Mutations on a three-helix minibinder for a squalene/phytoene synthase family protein

The target is a squalene/phytoene synthase family protein from Novosphingopyxis, possibly one domain of it: MTPPDDAKPWEALALTAALPQDRELLDLLLELDRRLARIVDTSSEAMLGQIRLAWWRDVLQSNDPPKGEPLIARIQQAEARIAWAIKPAMQRMVDGWEARLLTPEEPDAFARERGEGLFTGFAGPDAPDGLEAAGRVWSLAEVGQTSADFDMAETRSWPRRLRPLSLLLLAAQSEGRFAGLRLSWHGLTGR
The starting binder is an 84-residue minibinder: DEDEDEDEEDEEDRILRKVRIVLVIIVIILFILDDEDEDDEEDREFLIRILERGLRQFEELMEKLSDDQKESVNAMTDVLFYYL
The structures here, and every effect on binding, come from computation; nothing was measured at the bench.

The first step was F31Y + A75S, and it ranked far worse, so the start stayed the best design so far. Phe31, on the binder's first helix, had packed against the target's Arg177, Phe178 and Leu181. Ala75, on the third helix, had sat against the target's Ala12. The variant gave no pose reliable enough to read new contacts from. Both mutations add a hydroxyl to a nonpolar side chain, which may be the trouble, but the pair can't say which one mattered.

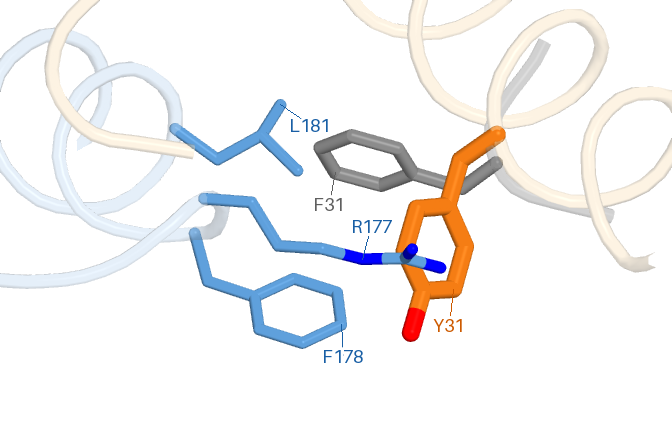
F31Y, with the old side chain in gray, the new one in orange and the target's Arg177, Phe178 and Leu181 in blue; the variant is laid onto the earlier design's pose. Here and below, any dashes link polar atoms that lie close in one sampled model; the discussion ignores those that don't recur across predictions.

Next, from the same start, came F31Y + M76Q + D78N + L80Y. The predicted effect was strongly negative, and the set was dropped. Besides Phe31, it changed two third-helix residues with nonpolar contacts: Met76, against the target's Ser184, and Leu80, against Gly180 and Leu181. Asp78 had only grazed the target's Pro9. Again the new contacts could not be trusted. Three of the four mutations put polar groups where nonpolar side chains had packed, a plausible but unproven cause.

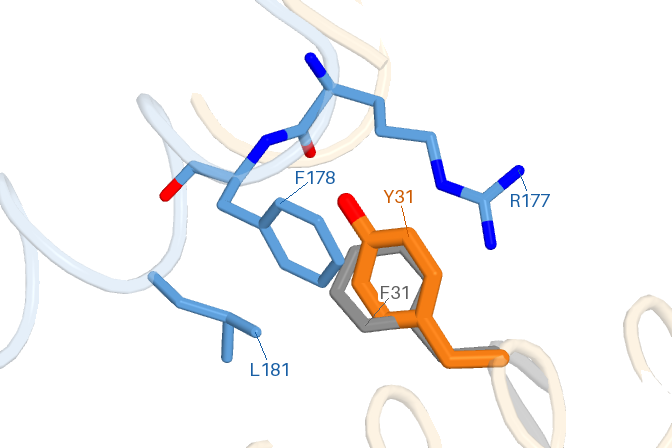
F31Y beside the target's Arg177, Phe178 and Leu181, with the variant laid onto the earlier design's pose.

A75S was then tried alone, and it was expected to hurt binding badly; the start was kept. This does isolate the mutation. Ala75 is a small side chain against the target's Ala12, and the model lost its confident placement once serine was there. Serine is only slightly larger, so its polarity is the likelier problem.

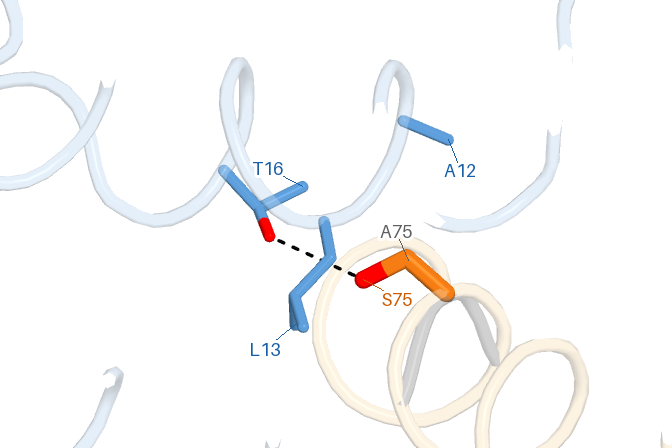
A75S, with the target's Ala12, Leu13 and Thr16.

The fourth step was also a single mutation, V79Y. It ranked far worse and was not kept. Val79, on the third helix, touched more of the target than most binder residues did: Pro9, Trp10, Leu13, Gly180 and Leu183. No dependable pose came back with tyrosine. The simplest inference is size, since a large ring replaced a compact side chain with target residues all around it.

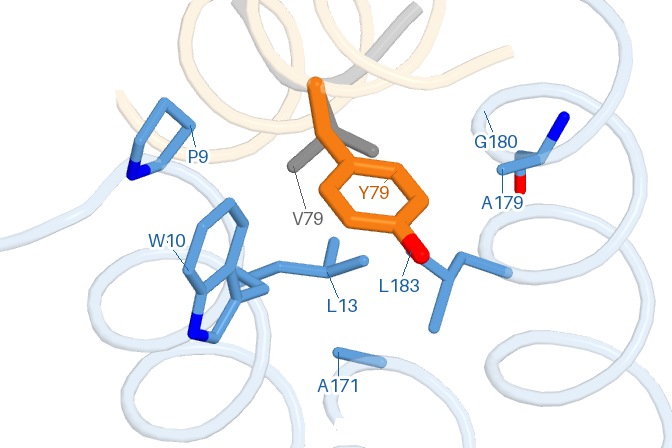
V79Y among the target's Pro9, Trp10, Leu13, Ala171, Ala179, Gly180 and Leu183, with the variant laid onto the earlier design's pose.

I28W + F31Q + S72L + Y82F followed, and predicted affinity decreased sharply. The start remained the best design so far. Ile28 had made only slight contact with the target's Leu181, Ser72 had packed on Thr16, and Tyr82 on Pro9 and Trp10. What the new side chains did is unclear, as the pose was unreliable. One suspect is F31Q, which put a polar amide where an aromatic ring had met the target's Phe178 and Leu181, but four mutations moved together.

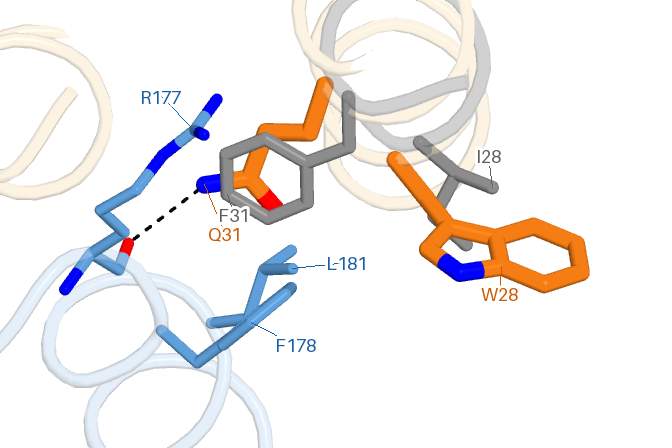
F31Q and I28W, with the target's Arg177, Phe178 and Leu181.

Step six was V24M + V27F + F31R + Y83S. It too ranked far worse and was set aside. Val24 and Val27, on the first helix, had both faced the target's Leu181, Val24 only lightly. Tyr83, near the end of the third helix, had packed on Trp10, Ala179, Gly180 and Leu183. No contacts could be read with confidence afterward. F31R placed a positive charge where Phe31 had met the target's Arg177, so repulsion may have contributed, though its share can't be separated.

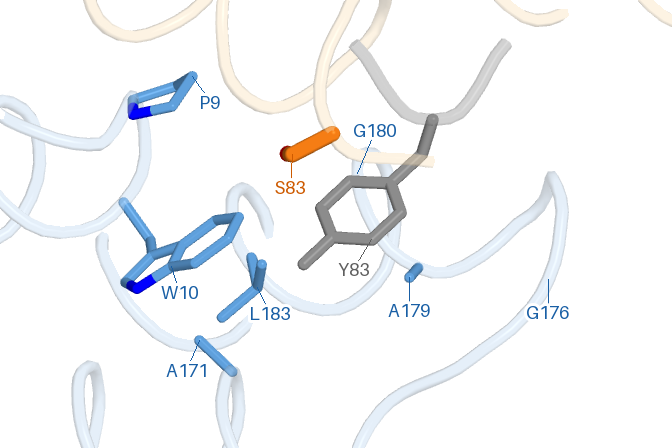
Y83S near the target's Pro9, Trp10, Ala171, Gly176, Ala179, Gly180 and Leu183, with the variant laid onto the earlier design's pose.

R20P, alone, came next, and its predicted effect was close to nil. It was not carried forward. Arg20, on the first helix, had packed on the target's Leu188, and Pro20 did the same. Leu16 and Met76 of the binder also reached Leu188, while Phe31 lost Phe178 and Leu181. Perhaps the gains and losses roughly cancelled.

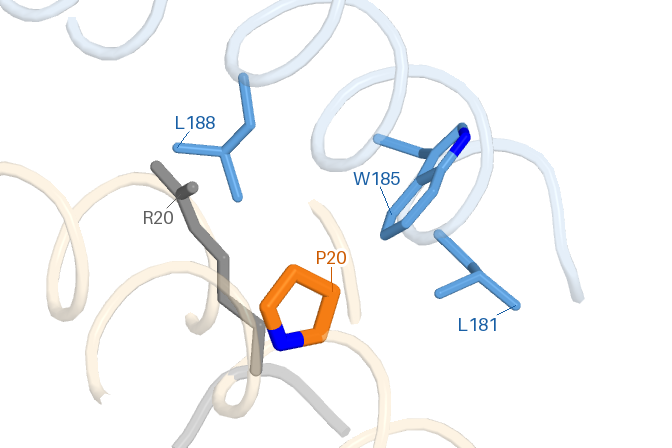
R20P, with the target's Leu181, Trp185 and Leu188; the old binder is laid onto the new pose.

Then came three neighbors on the third helix, L80V + Y82H + Y83F. The combination ranked worse, though not drastically, and the start stood. Between them, the original residues covered the target's Pro9, Trp10, Ala179, Gly180, Leu181 and Leu183. The new contacts were too uncertain to interpret, so nothing here shows which mutation cost the most, or why.

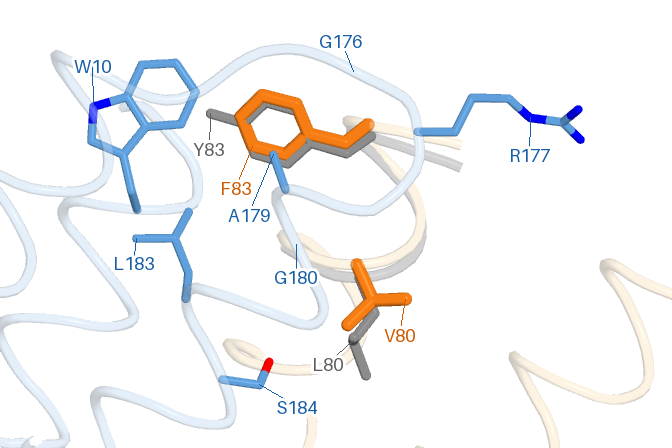
Y83F and L80V, with the target's Trp10, Gly176, Arg177, Ala179, Gly180, Leu183 and Ser184.

D1E + V79F was expected to hurt binding badly, and it was rejected. Asp1 had no steady contact with the target, whereas Val79 was the well-packed residue met earlier. The pose was again not trustworthy. Phenylalanine has no hydroxyl, yet it fared as poorly as tyrosine had, which fits the idea that bulk is the problem at position 79.

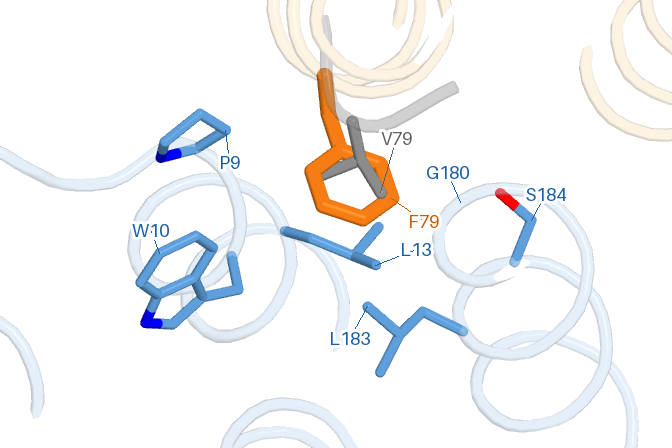
V79F, with the target's Pro9, Trp10, Leu13, Gly180, Leu183 and Ser184.

The tenth step, R17L + F31L + Y82H, ranked better and became the best design so far. Leu31 kept the target's Arg177 and Phe178 but gave up Leu181. His82 still packed on Pro9 and Trp10, and position 17 had no steady contact before or after. Leucine stays nonpolar and histidine stays aromatic, which may be why those contacts survived. The contacts don't explain the gain itself, or assign it to one mutation.

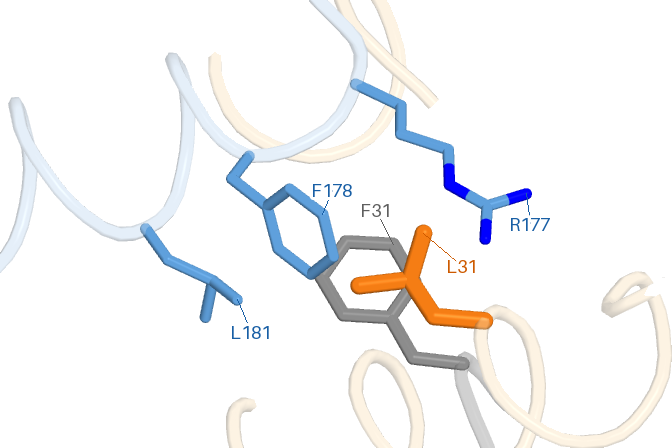
F31L, with the target's Arg177, Phe178 and Leu181.

On this new background, Y83F was tested alone. It made almost no predicted difference, so Tyr83 was retained. Phe83 still packed on the target's Trp10, Ala179, Gly180 and Leu183, losing only Arg177. The ring seems to do most of the work here, with the hydroxyl adding little.

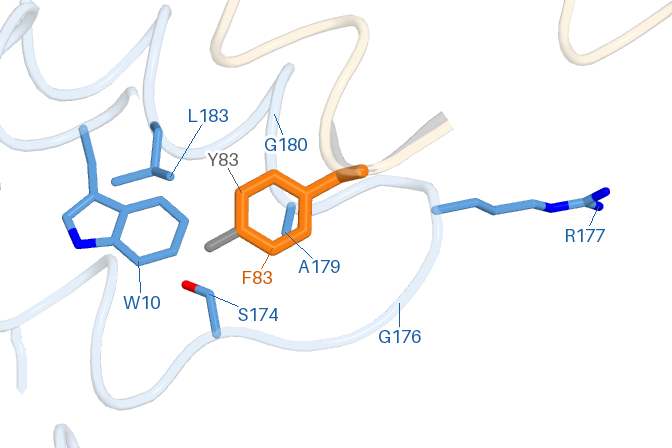
Y83F, with the target's Trp10, Ser174, Gly176, Arg177, Ala179, Gly180 and Leu183.

R20I + E71N + S72T + L80V was the next set, and predicted affinity increased; all four mutations were carried forward. Ile20 kept its place on the target's Leu188, and Val80 held Gly180 and Leu181 just as Leu80 had. Thr72 packed on Thr16. E71N gave up a salt bridge with the target's Arg23, but the binder's Asp68 formed one instead. A nonpolar residue in place of arginine against Leu188 may have helped, though the four were never separated.

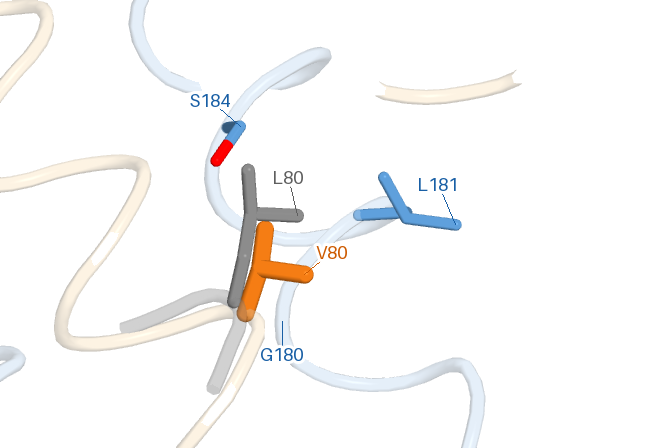
L80V, with the target's Gly180, Leu181 and Ser184.

L30I + L55K also ranked better and was kept. Neither position, one on the first helix and one on the second, steadily touched the target before or after. Elsewhere, the backbone of the binder's Leu84 gained a hydrogen bond to the target's Arg177, and Thr72 lost its packing on Thr16. These shifts don't clearly account for the improvement.

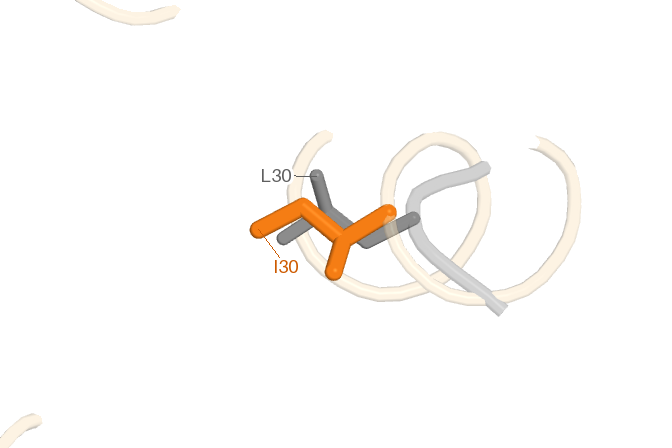
L30I on the first helix; no target residue is close enough to be drawn.

V27I + D34N + L84R came after that. The predicted effect was negative, and the previous design was kept. Ile27 brushed the target's Leu181 as lightly as Val27 had. Asn34 lost the salt bridge that Asp34 had made with the target's Arg177, and Arg84 lost the backbone hydrogen bond to that same residue. Removing a negative charge and adding a positive one near an arginine is a likely cause, with the blame still shared.

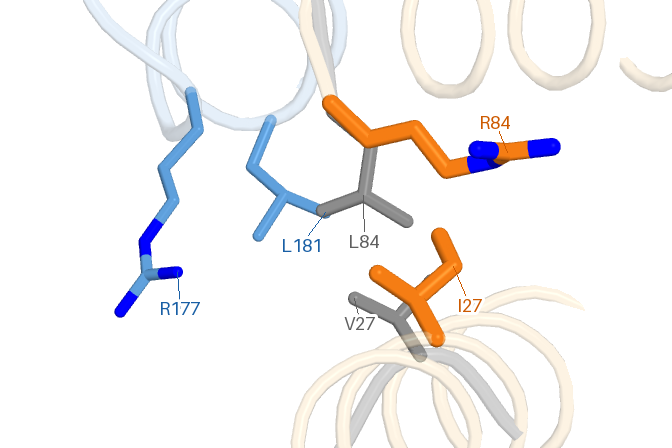
L84R and V27I, with the target's Arg177 and Leu181.

Q69G, a single mutation on the third helix, was expected to help, and it became the best design so far. Position 69 itself had no steady target contact either way. Across the interface, though, the binder's Leu16 and Leu17 now packed on the target's Leu188, and Leu17 on Trp185 too. Asp34 lost its salt bridge and Leu84 its hydrogen bond, both to Arg177, and Met76 let go of Leu188. The added nonpolar packing may outweigh those losses, but why glycine brought it about is not evident.

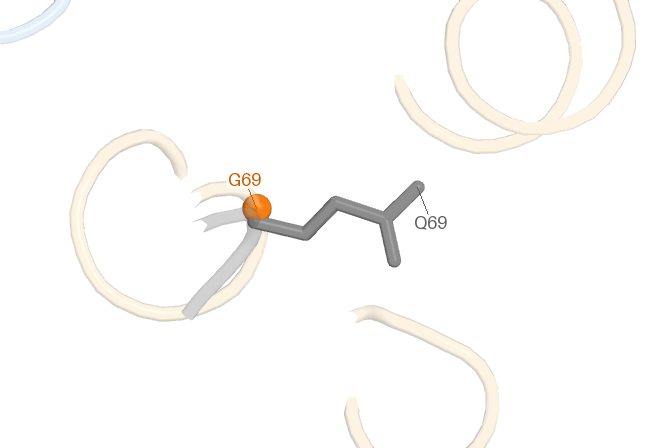
Q69G on the third helix; no target residue is close enough to be drawn.

The last step was L31Q + D68Q + A75Y + V80W, and it ranked far worse, so it was discarded. This time the contacts were readable. Tyr75 reached the target's Pro3, Ala12, Leu13 and Thr16, and the side chain of Trp80 hydrogen-bonded to the backbone of Gly180 and also bonded to Ser184. Against that, Gln31 barely met Arg177 and lost Phe178, Gln68 lost the salt bridge with Arg23, Ile20 lost Trp185, and Val27 lost Phe178 and Leu181. The new contacts apparently did not repay the lost nonpolar packing and charge pairing.

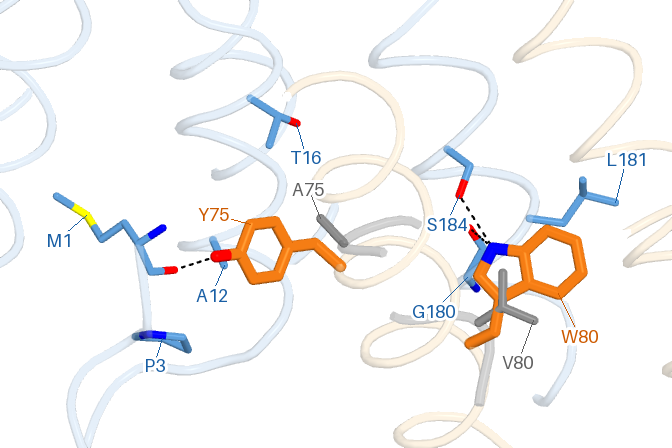
A75Y and V80W, with the target's Met1, Pro3, Ala12, Thr16, Gly180, Leu181 and Ser184.

The best design overall was therefore the one reached with Q69G, and it ranked far better than the start: DEDEDEDEEDEEDRILLKVIIVLVIIVIIILILDDEDEDDEEDREFLIRILERGKRQFEELMEKLSDDGKNTVNAMTDVVFHYL

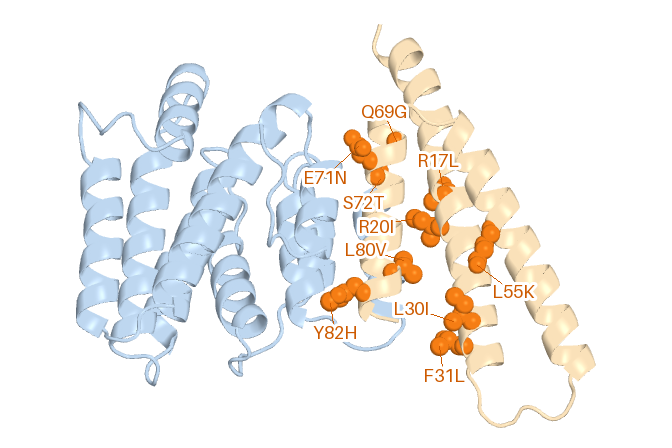
The whole final complex, with the target in pale blue, the binder in pale orange and the side chains that differ from the start as orange spheres.

What, then, does this target want from a binder? The predictions favor two helices with mostly nonpolar faces. On the first, Leu16, Leu17, Ile20, Val24, Val27 and Leu31 cover the target's Arg177, Phe178, Leu181, Ser184, Trp185 and Leu188. Leucine at 31 appeared in a gain, while tyrosine, glutamine and arginine there appeared only in losing combinations.

On the third helix, the clearest advice is to keep position 75 small and nonpolar, since serine alone was costly and tyrosine failed within a set. Position 79 favors compact valine over large rings. Valine at 80 held its contacts in a winning set, while tyrosine and tryptophan there sat in losing ones. Position 83 favors an aromatic ring, either tyrosine or phenylalanine, and histidine works at 82 against Pro9 and Trp10.

As for charge, Asp68 facing the target's Arg23 looks worth keeping, and added positive charge near Arg177 looks unwise, though both lessons come from combined mutations. Asp34 is less certain, because its salt bridge vanished in the best design. Finally, Q69G shows that a residue outside the interface can still change the predicted result.